# Editing a nanobody against a bacterial plasmid stabilization protein

The target was a bacterial plasmid stabilization protein.

Target sequence: MYEIEFHHDANEEMKAAAVYYEERVTELGSDFLDEIEQGVNRIRQFPLLWSIYEGEYRRYLLKRFPYGLIYRIETEKIFIIAVVHLHRKPRYWKGRG

Starting nanobody, numbered sequentially along the chain: QVQLVETGGGLVQAGGSLRLSCAASGRIFLIRGMAWFRQAPGTEREFVALIARDGRTQYADSVKGRFVISRDNDKNMAYLQMNSLKSEDTAIYYCGAGFVGSAGYLRRPSGIDYWGQGTQVTVSS

Predicted starting complex, target first:
């Protein structure tokens, strides 16, 4: 079973989004995080199922929120490099390595 | 934005029991899972137990069958019931909370976003 690791900046993106939604509607931030967790579990279970986005990176799209998880598969782990809002500048996360 | 406070540490004889508590406050909706770690002098902080948001638990092999982690979501509390204590259990115990509550993610210190100050547990022979 793959271990999951988030880049620090991806964690911060996820937190900022969750706070944003929760401030607008009670429980919506929690709903966002639920969907993130479901997505992480689906990626762990089926790491090759989701669309190739660029190079070694794949993108999992959330259902209820305009966000995606950008990840790569390493030998023993799945590395989540970004939690991206879909209308943000493409590839802004490429410098994170 | 999330604060964690541990209580319940102390001195106990081998074979005895202690119950640790961890109270969470602040932006508690960010907490997706909770864990206990411990650190003995001269060692790295080691995983003890975790409980994910969905209630799934995991334990370090050294405590399995002796320790029970639980949580009370209404009170924003996590608990660690420690039974059959051994001198090797002597350590500072830290409550940790994870922003992403996958069980595998919470087993590593890097997967913990919020730490308590720790509470000393001392098991005498």
């Amino acid at each position: 079973m793959y271990e999951i690791e988030f880049h620090h900046d991806a964690n911060e993106e996820m937190k900022a989004a969750a706070v944003y939604y929760e401030e607008r509607v009670t429980e919506l931030g929690s709903d966002f995080l639920d969907e993130i967790e479901q997505g992480v579990n689906r990626i762990r279970q089926f790491p090759l199922l989701w669309s190739i986005y660029e190079g070694e990176y794949r993108r999992y799209l959330l259902k209820r929120f305009p966000y995606g998880l950008i990840y790569r598969i390493e030998t023993e782990k799945i590395f989540i490099i970004a939690v991206v809002h879909l209308h943000r500048k493409p590839r802004y996360w490429k410098g994170r390595g | 934005q999330v604060q964690l406070v541990e209580t319940g540490g102390g001195l106990v004889q081998a074979g005895g029991s202690l119950r640790l508590s961890c109270a969470a406050s602040g932006r508690i909706f960010l907490i997706r899972g909770m864990a206990w770690f411990r650190q003995a002098p001269g060692t790295e902080r080691e995983f003890v137990a975790l409980i994910a948001r969905d209630g799934r638990t995991q334990y370090a092999d050294s405590v399995k069958g002796r320790f029970v982690i639980s949580r009370d979501n209404d009170k924003n509390m996590a608990y660690l019931q420690m039974n059959s204590l051994k001198s090797e259990d002597t350590a500072i115990y830290y409550c940790g909370a994870g922003f992403v509550g996958s069980a595998g993610y919470l087993r590593r210190p890097s997967g913990i976003d919020y730490w308590g100050q720790g509470t000393q547990v001392t098991v005498s022979s």

All structures and effects on binding were computed from predictions of the interface, and none was measured.

## Round 1: R27→I/F99→G

Binder R27, in CDR1, touched target V19 and formed a salt bridge with E23. Binder F99, in CDR3, rested against target M14, K15 and L33. R27→I/F99→G was predicted to strongly disfavor binding, so the starting design remained the running best.

The variant could not be placed reliably. Isoleucine cannot pair with an acid and glycine has no side chain, so either edit may have removed an anchor.

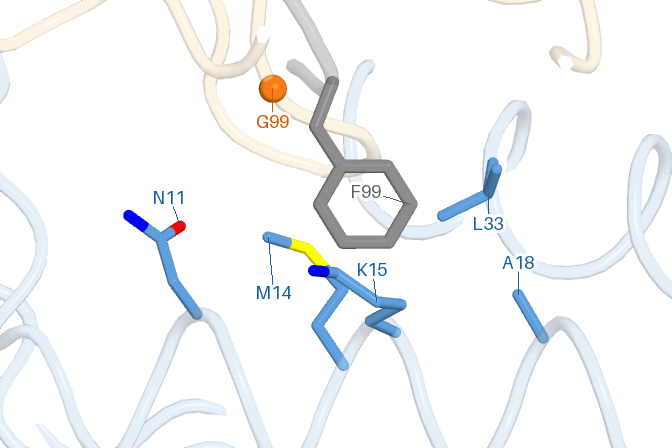
F99→G overlaid on the earlier pose near target M14, K15 and L33, with the old side chain gray, the new residue orange and target residues blue. In every panel, a dashed line is a polar contact in that particular model; the text follows the consensus of the predictions, so the two can differ.

## Round 2: R32→P/F99→D

Binder R32, in CDR1, hydrogen-bonded to target S30, touched L33 and formed salt bridges with D34 and E37. Here R32→P was examined with F99→D, at the position beside target M14. Predicted binding was greatly diminished.

No dependable pose emerged. Proline lacks arginine's charge and constrains the backbone, while aspartate probably suited the greasy surroundings of position 99 poorly.

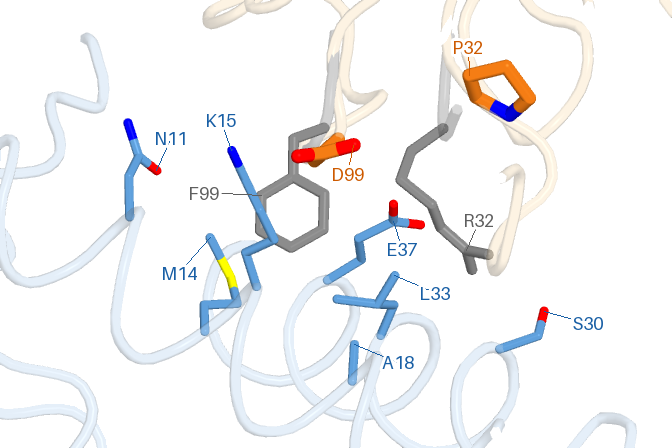
R32→P/F99→D overlaid on the earlier pose, with target M14, S30, L33 and E37.

## Round 3: Y105→M/Y114→D

Both binder tyrosines lay in CDR3, Y105 grazing target strand residues I4, E5 and F6, and Y114 grazing target K15. For Y105→M/Y114→D, the predicted direction of binding was downward.

The binding geometry became uncertain. Such light contacts did not explain the loss, though the rings may have supported the loop's shape.

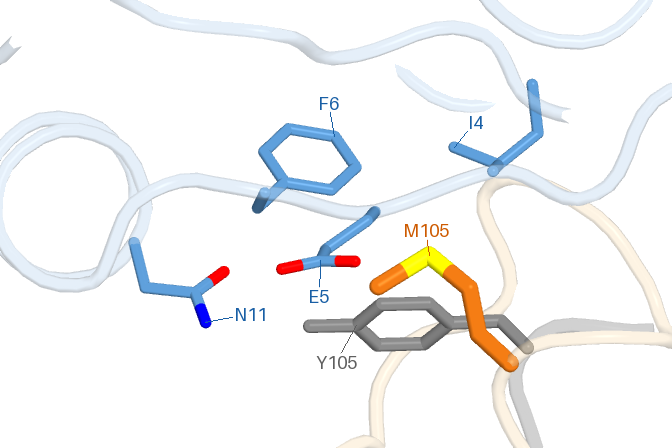
Y105→M overlaid on the earlier pose beside target I4, E5 and F6.

## Round 4: R32→H/Y105→M

Binder R32 reached target D34 and E37, and binder Y105 skimmed the target's strand. Grafting R32→H/Y105→M onto the running best loosened its predicted grip.

Again the placement was unreliable. Histidine is shorter than arginine and mostly neutral, probably a weak partner for these acids, but Y105→M could also have contributed.

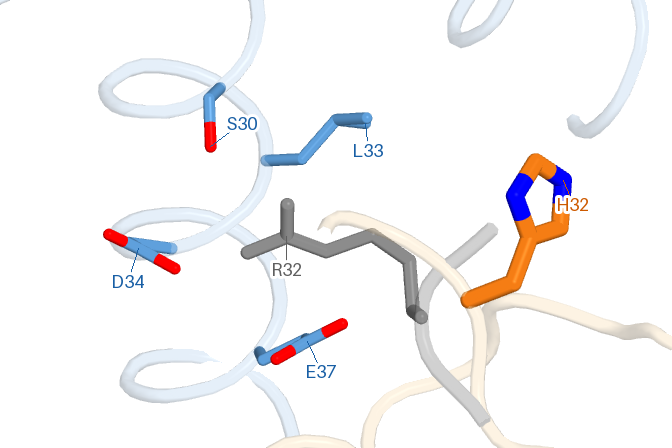
R32→H overlaid on the earlier pose near target S30, D34 and E37.

## Round 5: F99→T/L106→A

Binder F99 lay against target M14, K15 and L33, while L106, also in CDR3, had no persistent target contact. With F99→T/L106→A, the binder was expected to bind more tightly, and both edits entered the running best.

T99 kept contact with target M14 and K15 and added a hydrogen bond to N11; binder A106 stayed off the interface. Binder L30 now reached target V19, and binder V100 reached target I36 and E37. Threonine's hydroxyl and methyl group plausibly suited this partly polar site, although L106→A may have helped the loop settle.

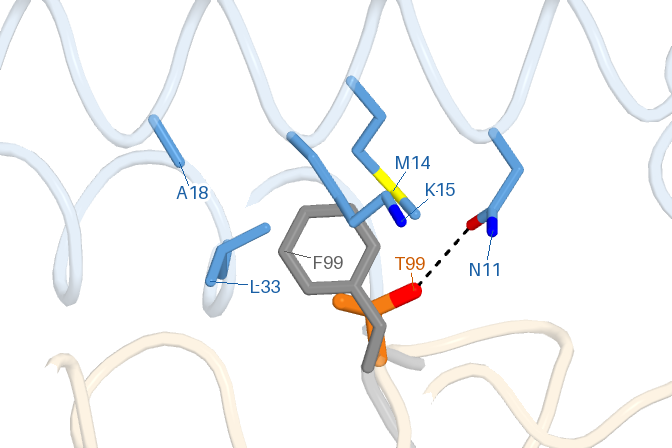
F99→T beside target N11, M14 and K15.

## Round 6: L30→G/R32→K

In CDR1, binder L30 touched target V19. Binder R32 now hydrogen-bonded to the backbone and side chain of target S30, touched L33 and paired with D34. L30→G/R32→K was computed to disfavor binding heavily.

No trustworthy pose was found. Glycine gave up a hydrophobic side chain, and lysine kept the charge without arginine's broad hydrogen-bonding group. Either could have mattered.

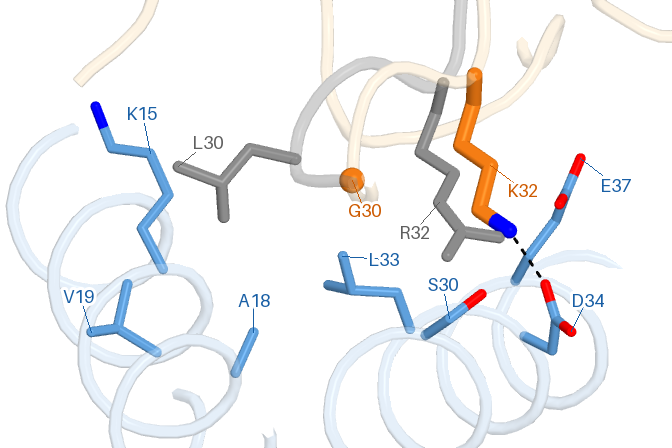
L30→G/R32→K with target V19, S30, L33 and D34.

## Round 7: L30→A/R53→Y

Binder L30 sat against target V19, and binder R53, in CDR2, formed a salt bridge with target D34. When L30→A/R53→Y was examined, predicted binding was sharply diminished.

The variant's position was unresolved. Alanine may have been too short to reach the valine, and neutral tyrosine could not replace the charge pair.

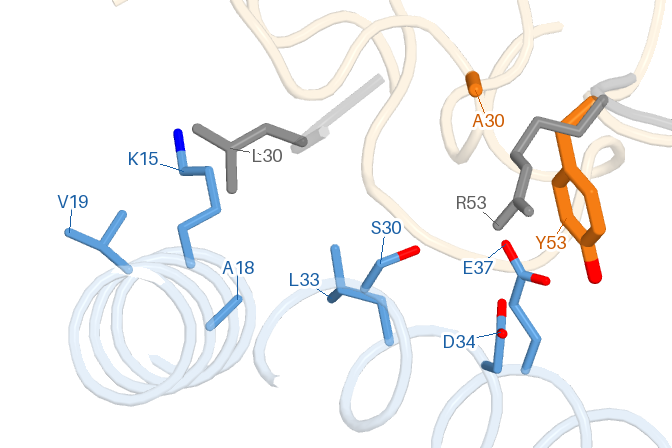
L30→A/R53→Y overlaid on the earlier pose near target V19 and D34.

## Round 8: R32→K/Y114→E

Binder R32 engaged target S30, L33 and D34, while binder Y114 brushed target K15. For R32→K/Y114→E, predicted binding moved steeply downward.

No convincing complex formed. A glutamate near the target's lysine might seem attractive, but any benefit was apparently outweighed by losing the arginine, the aromatic ring or both.

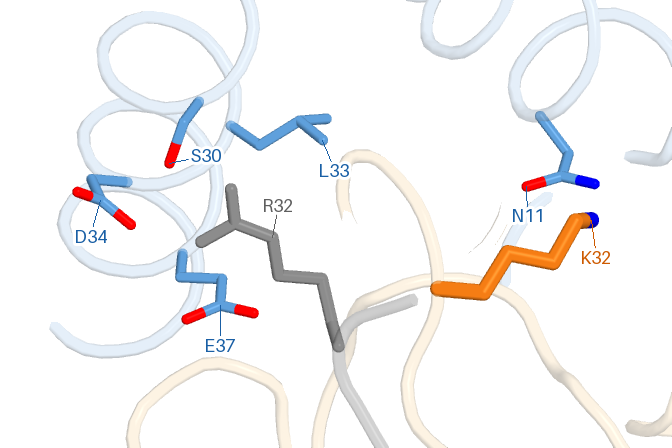
R32→K near target S30, L33, D34 and E37.

## Round 9: F29→G/V100→T

Binder F29, in CDR1, covered target A18, V19, E22 and G29. Binder V100, in CDR3, nestled among target M14, I36, E37 and V40. Grafting on F29→G/V100→T greatly loosened the modelled grip.

The pose was uncertain. Glycine removed a broad contact surface, and threonine, though shaped like valine, brought a hydroxyl to a mostly nonpolar site. Both were plausible costs.

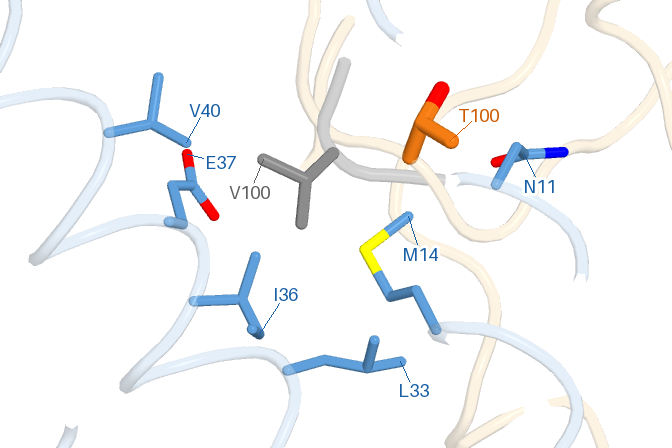
V100→T among target M14, I36, E37 and V40.

## Round 10: R32→K/T99→S

Binder R32 held target S30 and D34, while binder T99 bonded to target N11 and touched M14 and K15. With R32→K/T99→S, the binder was expected to bind far less tightly.

It had no reliable placement. Serine lacks threonine's methyl group, and position 99 may have needed some nonpolar bulk, which would also fit the glycine and aspartate results. The accompanying lysine left that reading uncertain.

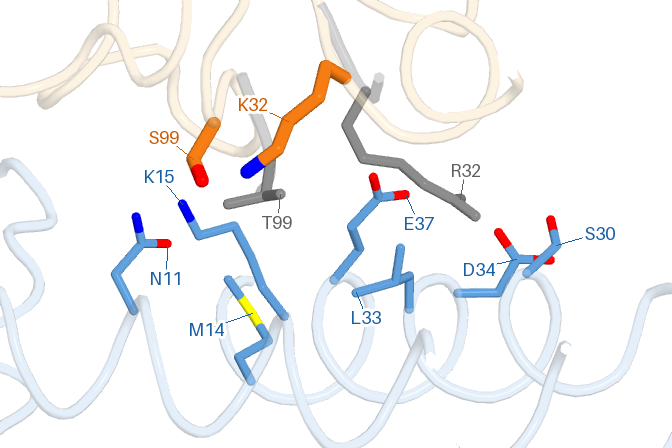
R32→K/T99→S overlaid on the earlier pose, with target N11, M14, S30 and D34.

## Round 11: D113→N/Y114→L

In CDR3, binder D113 hydrogen-bonded to target N11 and formed a salt bridge with K15, which binder Y114 touched lightly. D113→N/Y114→L was predicted to disfavor binding.

Neither new residue held a lasting contact. The binder also lost its L30 contact with target V19, its R32 bond to the target S30 backbone and its T99 bond to target N11. Neutralizing the aspartate may have released a tether that steadied the wider interface, though the leucine's share was unknown.

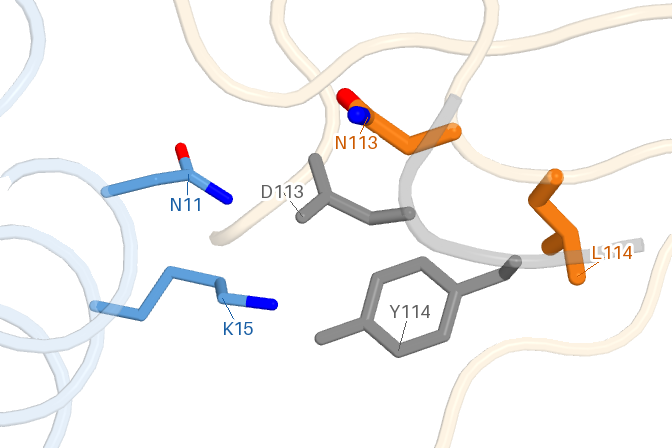
D113→N/Y114→L near target N11 and K15.

## Round 12: R27→G/F29→L

Binder R27 met target V19 and E23, and binder F29 spanned target A18, V19, E22 and G29. Here R27→G/F29→L was examined, and computed binding was diminished.

Binder G27 made no regular contact. Binder L29 kept the phenylalanine's partners and added target S30 and L33, while binder R32 lost its bond to the target S30 backbone. Since leucine still covered the patch, the missing salt bridge to target E23 was a plausible cause.

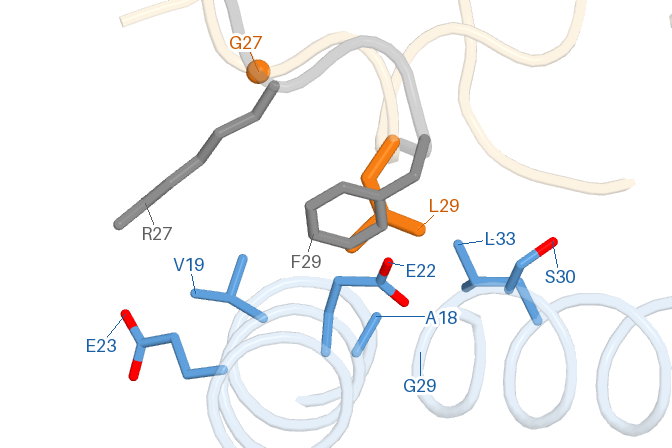
R27→G/F29→L with target A18, V19, E22 and E23.

## Round 13: F29→T/R32→L

Binder F29 lay over target A18 and V19, and binder R32 bonded to target S30 and D34. The predicted direction for F29→T/R32→L was sharply downward.

No credible pose resulted. Threonine probably covered too little surface, and leucine could supply neither hydrogen bonds nor a salt bridge.

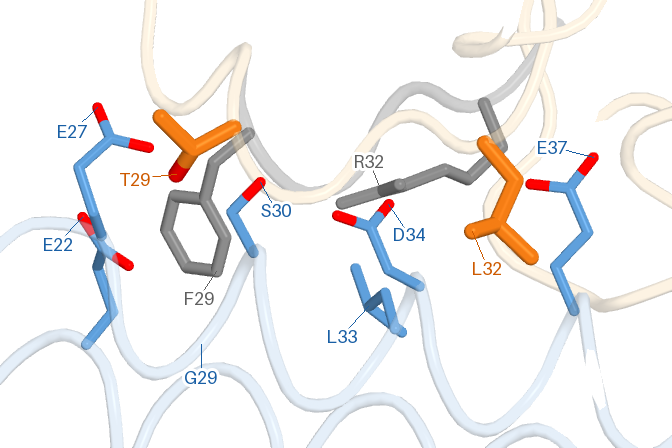
F29→T/R32→L near target E22, S30, L33 and D34.

## Round 14: R32→K/V100→A

Binder R32 engaged target S30, L33 and D34; binder V100 contacted target M14, I36, E37 and V40. Grafting R32→K/V100→A onto the running best weakened its predicted hold.

Binder K32 reproduced the arginine's contacts, whereas binder A100 only grazed target L33, I36 and E37. This suggested that position 100 was underfilled. It also showed that lysine could make the same modelled bonds, so earlier losses could not simply be blamed on R32→K.

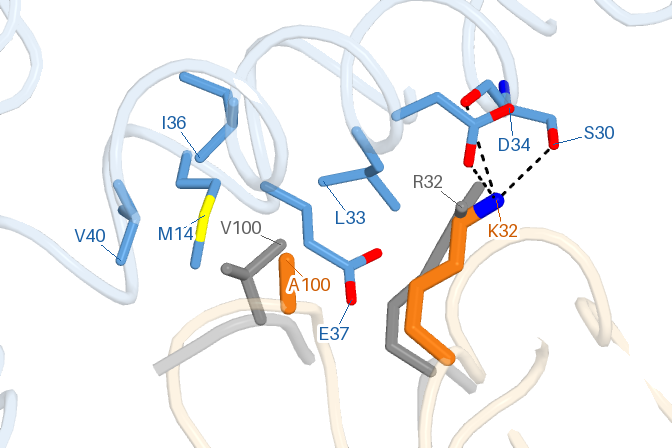
R32→K/V100→A among target S30, L33, D34, I36 and E37.

## Round 15: R108→N/Y114→E

Binder R108, in CDR3, formed a salt bridge with target strand residue E3, and binder Y114 skimmed target K15. With R108→N/Y114→E, much weaker binding was expected.

The variant could not be positioned with confidence. Removing a positive charge and adding a negative one may have been unfavorable against this acid-rich surface, and the tyrosine ring was lost too.

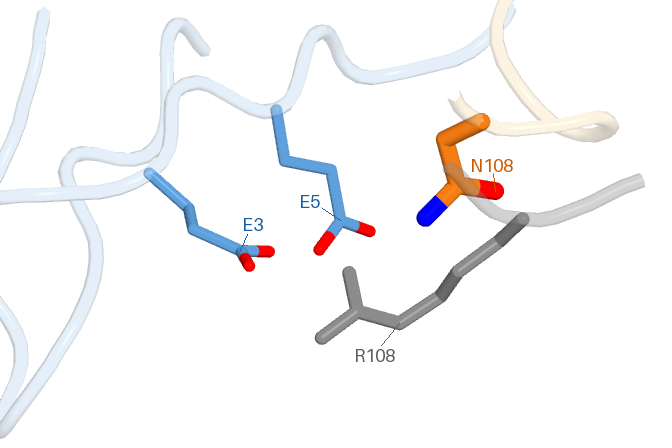
R108→N beside target E3 and E5.

## Round 16: G98→S/G101→D

In CDR3, binder G98 had no sustained target contact, and binder G101 lightly touched target I4 and F6. G98→S/G101→D was predicted to favor binding, and both edits joined the running best.

Binder S98 stayed off the interface, and binder D101 sat near target E37, a pairing of like charges. Binder T99 gained target L33 but lost its bond to N11. Binder V100 exchanged target I36 and E37 for F6, which binder Y105 now also pressed against. The new side chains' contacts did not explain the gain; replacing flexible glycines may have reshaped or stiffened the loop.

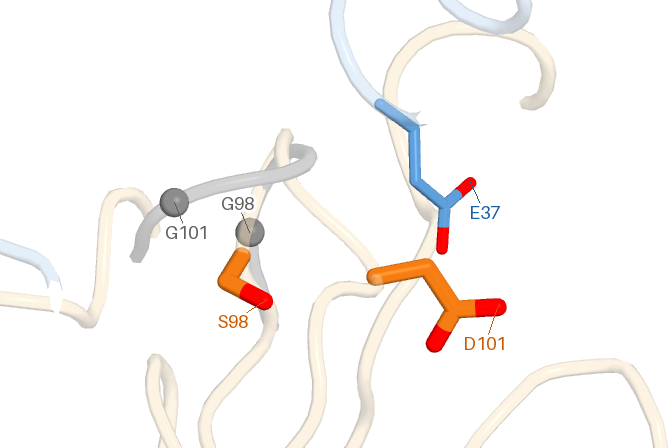
G98→S/G101→D near target E37, with the old binder overlaid on the new pose.

## Round 17: V100→L/G104→R

Binder V100 touched target F6 and M14, while binder G104, in CDR3, had no stable target contact. When V100→L/G104→R was examined, predicted binding was essentially unaffected, and neither edit was kept.

Binder L100 extended to target I36 and E37, and binder R32 made closer contact with target D34. However, binder R104 approached the similarly charged target R44, and binder Y105 lost target F6. Better filling may have been offset by those costs.

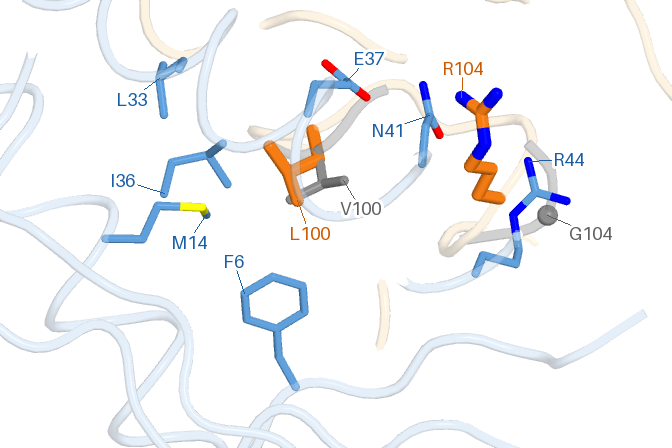
V100→L/G104→R with target F6, M14, I36, E37 and R44.

## The resulting design

The best design came from round 16 and carried G98→S/F99→T/G101→D/L106→A. It was predicted to bind far better than the start, with moderate confidence in the modelled interface.

Final sequence: QVQLVETGGGLVQAGGSLRLSCAASGRIFLIRGMAWFRQAPGTEREFVALIARDGRTQYADSVKGRFVISRDNDKNMAYLQMNSLKSEDTAIYYCGASTVDSAGYARRPSGIDYWGQGTQVTVSS

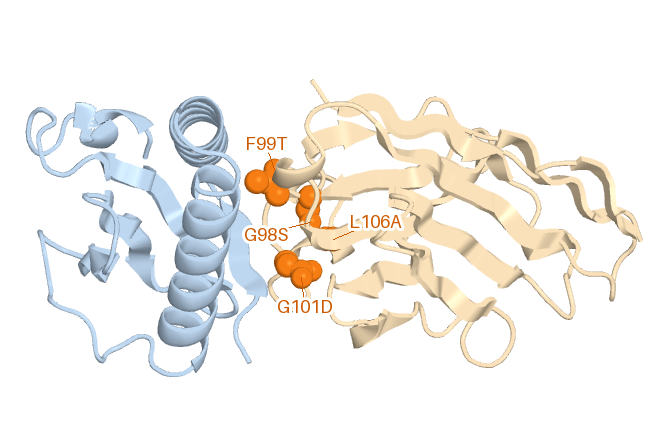
The final complex, with the target pale blue, the binder pale orange and side chains that differ from the start as orange spheres.

## What the target wants from a binder

Because edits came in pairs, preferences at single positions remained inferences. The predictions favored positive binder side chains opposite the target's acids: R27 at target E23, and R32 and R53 at target D34, with R32 also bonding to target S30. Binder R108 also seemed worth keeping. The charges were reversed at target K15, where binder D113 paired with the lysine and bonded to target N11.

They also favored substantial hydrophobic side chains at binder positions 29 and 30, over the helical patch around target A18 and V19. In CDR3, threonine suited position 99 beside target M14, K15 and L33, and valine or perhaps leucine suited position 100 against target F6 and M14. The binder's Y105 covered target I4 and F6. The S98/D101 pair was favored despite the nearby target E37, so a like-charge approach alone did not rule out an edit.

The predictions argued against shrinking the hydrophobic contacts to glycine or alanine, removing salt bridges, or assuming that lightly touching tyrosines such as binder Y105 and Y114 were free to change.